# Designing a minibinder against TrbB

A surface that mixes oily side chains with charged ones poses a chemical problem: a binder must cover the first without stranding the second away from water. Such a surface is the site here, on TrbB, a Pasteurellaceae thiol-disulfide isomerase of type-F conjugative pilin assembly.

Target sequence: MKKYIVLFGLFFSQIVAASSTLDQIRQLEAHKNSNAPAKTGEINRQAQTKKVRNYIHLSNGKQMDISDWQIVHFMSSTCSYCRQFNPVLKNITDTIKMPVFTYSFDGIGDDDFPNAIPVNKAILDAFFAELPQATPTDFLVNVNTLETLPLSQGALSYESFLQRLDEVFVIIDNMRNEGILKR

Starting design, a 65-residue helical minibinder: SLEKKMDKEMEESGGPLVSKYTERYMKRATKKIEKLMEELGIKDEDKVLSILKMMFKLLMDIMNN

None of these binders has been made or assayed, so all structures and outcomes are computed. Each variant is built on the running best and compared with it, and every swap is in the binder.

## Helix 3 and neighbouring helix 2

What does K47Y, an aromatic ring in place of a lysine in helix 3, do?

Result: Predicted binding is much weaker. Binder K47 lies against target E178, while the variant has no reliable binding pose. Losing a positive charge beside that glutamate may be the cause.

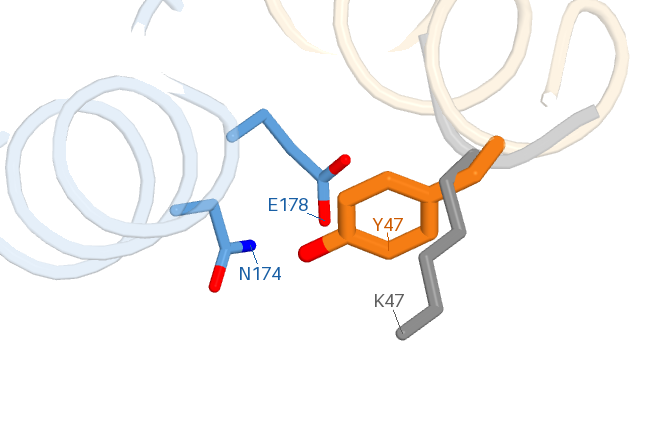
K47Y laid onto the earlier pose, with the old side chain gray, the new one orange and target N174 and E178 blue. Only one of the repeated predictions is pictured each time, with dashes for its possible hydrogen bonds; some don't hold up in repeat predictions, and the text doesn't count them.

How does L58A, which shortens a side chain further along helix 3, fare?

Result: Predicted affinity falls sharply. Binder L58 nestles among target R164, V168 and I171. With alanine, which probably cannot fill that space, no dependable complex emerges.

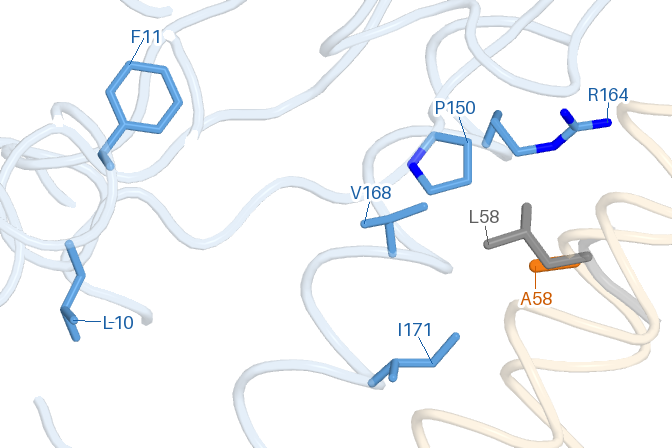
L58A with target R164, V168 and I171.

What follows from L36I, which moves a side-chain branch in helix 2?

Result: The modelled interface improves, and L36I is carried forward. The leucine touches target I180, whereas the isoleucine meets target F8. Both contacts are hydrophobic, so the exchange does not clearly explain the gain.

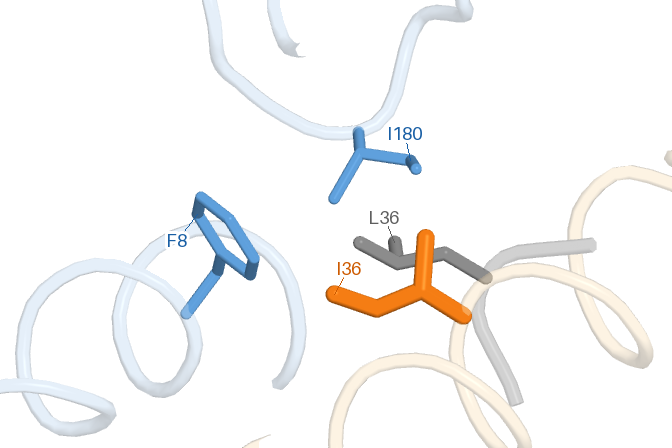
L36I with target F8 and I180.

## Helix 3 and the binder's tail

What happens when K47Y is joined by D61R in helix 3 and N65Q at the tail?

Result: The variant underperforms badly in silico. Beforehand, binder K47 meets target E178, binder D61 sits near the like-charged target E167, and binder N65 grazes target Q153. Afterwards the pose is uncertain. K47Y alone could account for this, leaving the other swaps unjudged.

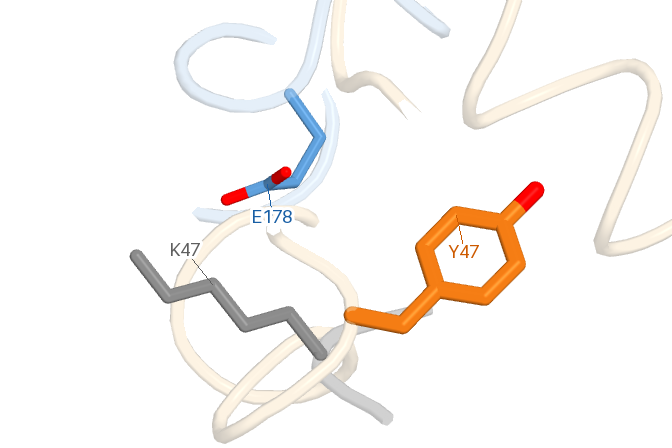
K47Y overlaid on the earlier pose, beside target E178.

How does helix 3 respond to L58P?

Result: Predicted binding is far weaker. Leucine's fit against target R164, V168 and I171 gives way to an unresolved pose. Proline has less reach and lacks a backbone NH, so it may disturb both packing and helix.

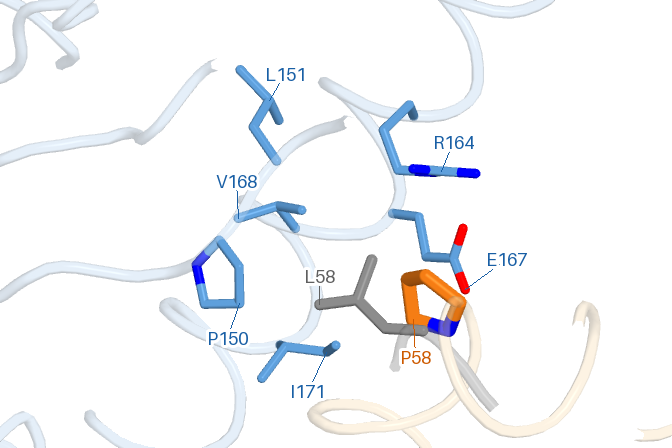
L58P overlaid on the earlier pose, with target R164, V168 and I171.

What comes of E39N in helix 2 together with M55I and I62D in helix 3?

Result: The modelled interface deteriorates severely, leaving no trustworthy pose. Binder E39 has no regular partner, but binder M55 covers target F11 and I171, and binder I62 covers target P150, L151 and S152. Burying aspartate there is a plausible cost, though no swap is isolated.

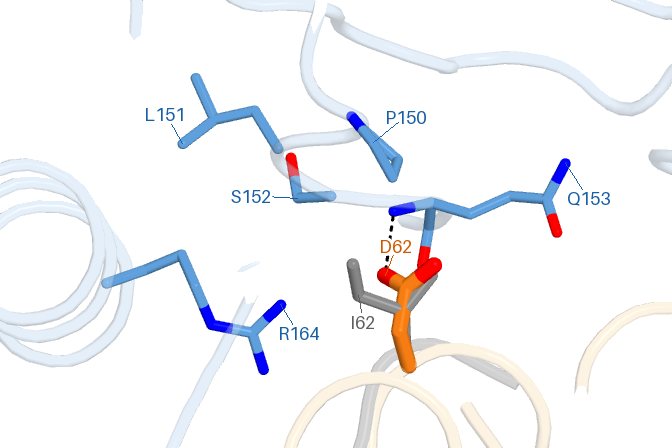
I62D with target P150, L151 and S152.

## The binder's tyrosines and position 58

What is the effect of a larger ring in helix 2, Y21W?

Result: Predicted affinity is essentially unchanged, and the swap is not kept. Tryptophan retains tyrosine's contacts with target E130 and L131 and also reaches P150, to no evident benefit.

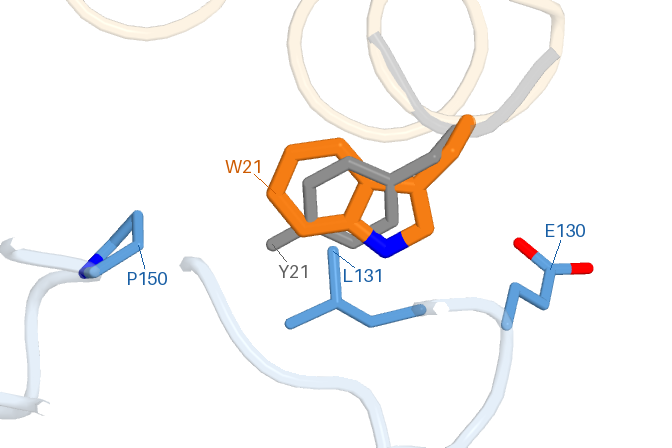
Y21W with target E130, L131 and P150.

How does the aromatic swap L58F compare with the running best?

Result: This variant is expected to be a weaker binder. Phenylalanine keeps target R164, V168 and I171 and adds L151 and E167. Touching more residues need not mean fitting better, and the flat ring may suit this hollow less than leucine does.

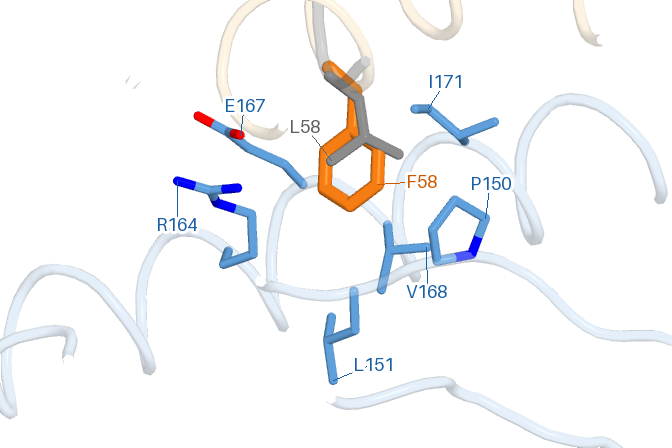
L58F among target L151, R164, E167, V168 and I171.

What do Y25H and K35E in helix 2 do alongside K57R in helix 3?

Result: Predicted affinity falls steeply. Binder Y25 rests on target F12 and P150, while histidine instead lies on target F11 and hydrogen-bonds to its backbone. Binder position 35 stays unengaged, position 57 loses a faint touch on target E167, and binder K32 gains target L10. Losing the tyrosine's packing may matter most, but the swaps are not separated.

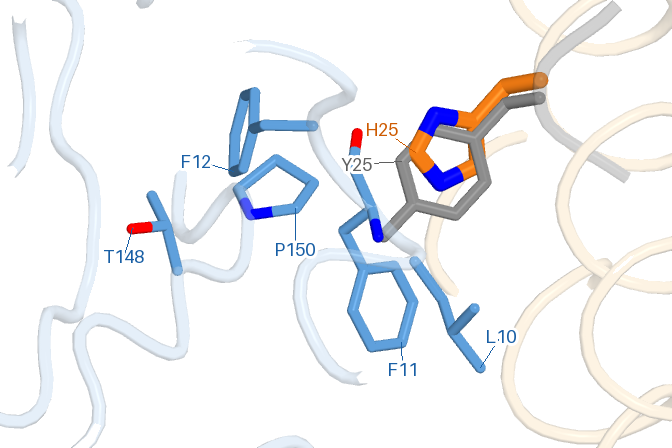
Y25H with target F11, F12 and P150.

What does a positive charge in helix 3, L58R, bring?

Result: The variant underperforms heavily in silico and cannot be placed with confidence. Arginine would put charge where leucine meets target V168 and I171, next to the target's own positive R164.

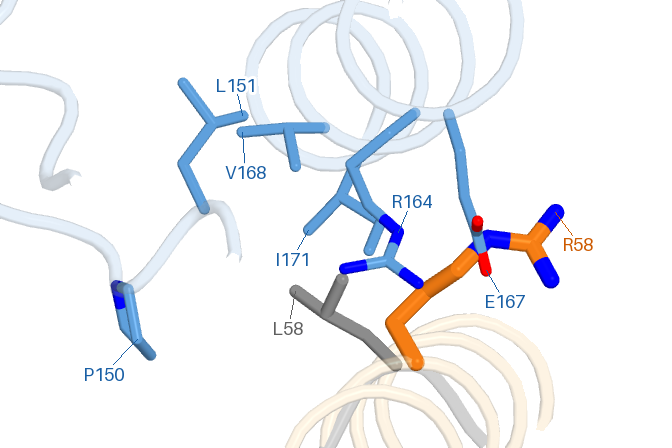
L58R overlaid on the earlier pose, with target R164, V168 and I171.

And the opposite charge, L58E?

Result: Predicted binding is again much weaker, with no settled pose. Glutamate could in principle pair with target R164, but that apparently cannot replace leucine's nonpolar contact with target V168 and I171.

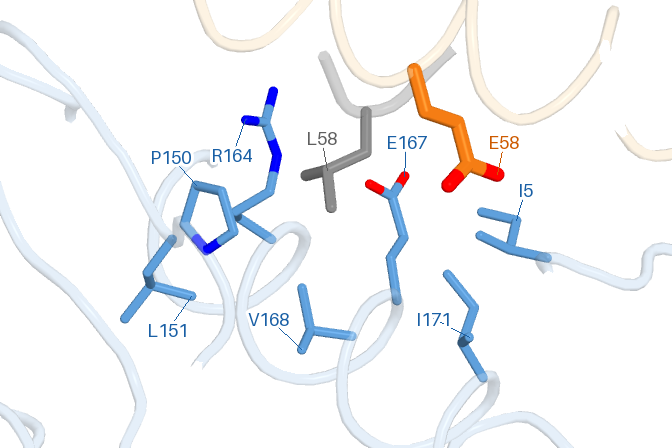
L58E with target R164, E167, V168 and I171.

## The far end of helix 3

What happens with M63E, an acid in place of a methionine?

Result: Predicted affinity rises, and M63E joins the running best. Methionine lies on target L131 and P132, whereas glutamate has no lasting partner. Elsewhere, binder Y25, K32 and L40 gain target E130, L10 and Y4 respectively, so the benefit may be indirect.

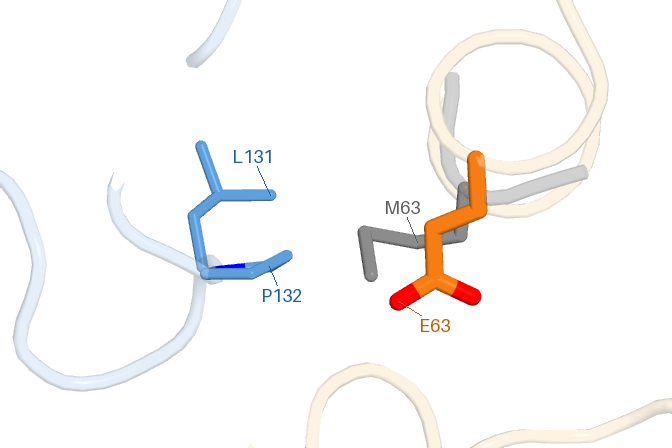
M63E with target L131 and P132.

How does L58Y, a ring bearing a hydroxyl, fare?

Result: The modelled interface deteriorates greatly. Tyrosine keeps leucine's partners, adds target E167 and hydrogen-bonds to the backbone of target P150, but the binder shifts. Binder Y21 trades target P132 for P150, and binder R24 gains a salt bridge to target E130. Binder Y25 and L40 lose target E130 and Y4 respectively. The bulky ring probably fits only by displacing the binder.

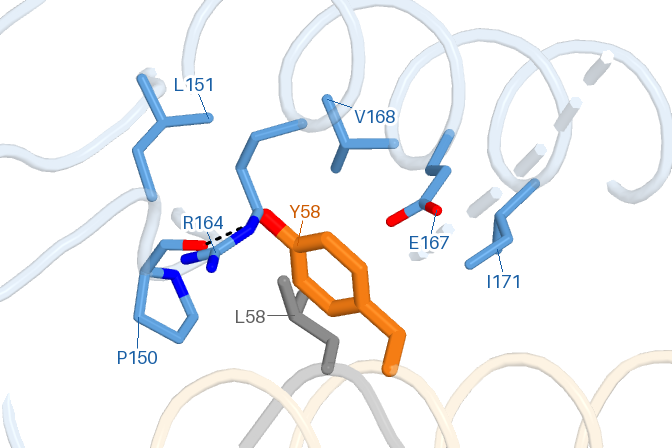
L58Y with target P150, R164, E167, V168 and I171.

## Helix 2 and the face it shares with helix 3

What does L40R, a charged side chain at the end of helix 2, do?

Result: Predicted binding is stronger, so L40R is kept. Leucine touches target Y4, while arginine hydrogen-bonds to the backbone of target G179 and I180. Binder I42 gains those same residues and binder V48 gains target I180, although binder K32 loses target L10. Arginine's long reach and hydrogen-bond donors appear to secure this target loop.

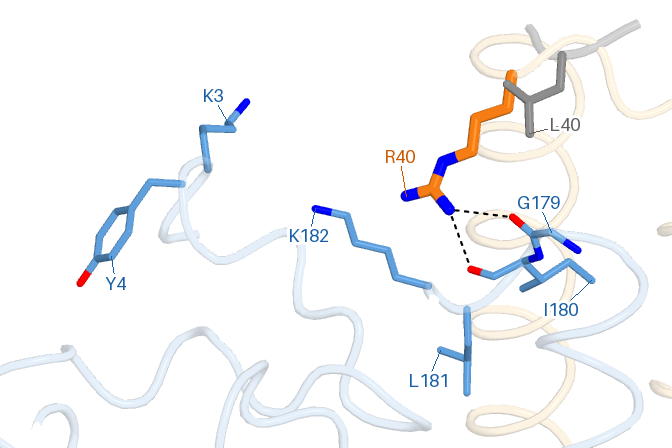
L40R with target Y4, G179 and I180.

What follows from A29L and E38K in helix 2 with L59M in helix 3?

Result: The variant outperforms the running best in silico, and all three swaps are carried forward. Binder L59 only brushes target P150, whereas methionine settles against target L131 and P150. Binder position 29 trades target L10 for a light touch on F11, binder position 38 stays unengaged, and binder M55 loses target L10. Methionine's flexible reach is a plausible contributor, but it is never tried alone.

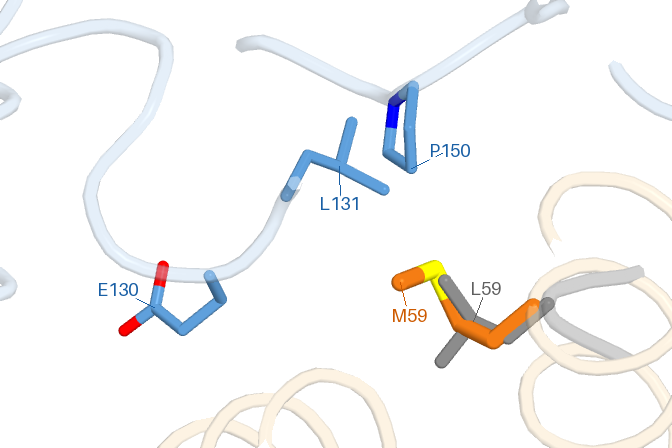
L59M with target E130, L131 and P150.

What is the combined effect of I36V in helix 2 with L58A and D61F in helix 3?

Result: A far weaker binder is expected. Binder I36, by now resting on target I180, becomes a valine that only skims target G179 and I180. Binder A58 offers a backbone hydrogen bond to target R164 in place of leucine's packing. Binder F61 removes the like charge near target E167 but scarcely reaches R164. The pose moves, and binder M55 loses target M175. L58A, damaging alone in an earlier design, is the likeliest cause.

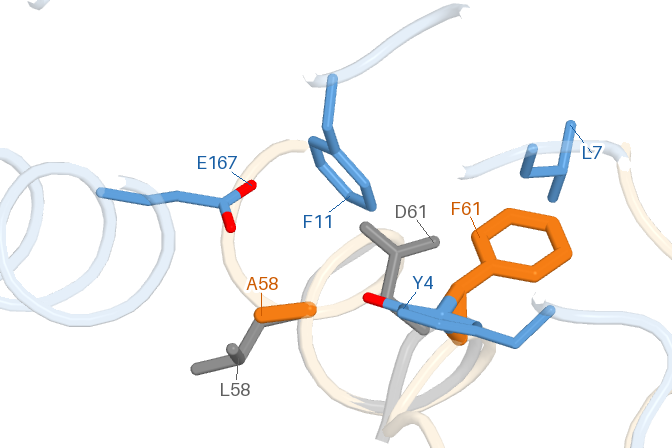
L58A and D61F, with the old binder laid onto the new pose near target Y4, L7, F11 and E167.

## The whole interface

The overall best design carries A29L, L36I, E38K, L40R, L59M and M63E. Its predicted binding is far stronger than the starting design's, and its interface is modelled with confidence.

Final design: SLEKKMDKEMEESGGPLVSKYTERYMKRLTKKIEKIMKERGIKDEDKVLSILKMMFKLMMDIENN

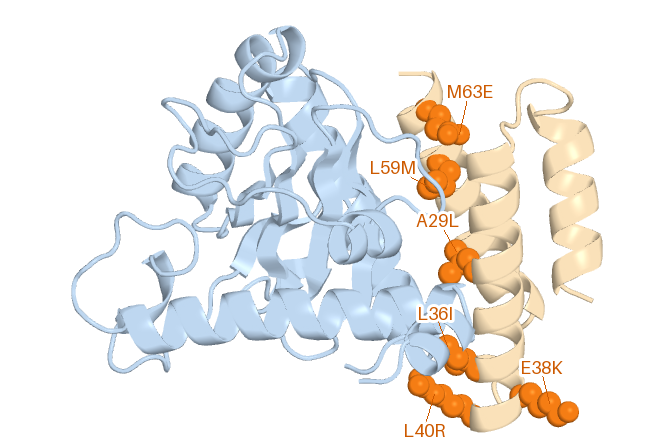
The final complex, with the target pale blue, the binder pale orange and side chains that differ from the start as orange spheres.

The predictions favor a nonpolar face on helix 3, centred on a leucine at binder position 58 against target R164, V168 and I171. Binder I51, M54 and M55 extend that face along the target helix bearing I171 and M175, while binder M59 and I62 cover the area around target P150.

At the edges, they favor aromatic rings at binder positions 21 and 25 near target E130, which also forms a salt bridge with binder R28. They also favor isoleucine at binder position 36, arginine at 40 to reach the backbone of target G179 and I180, and glutamate over methionine at binder position 63.

They disfavor tyrosine in place of binder K47 and, less certainly, histidine at binder position 25 or aspartate at 62. Above all, they argue against making binder position 58 small, charged, aromatic or helix-breaking.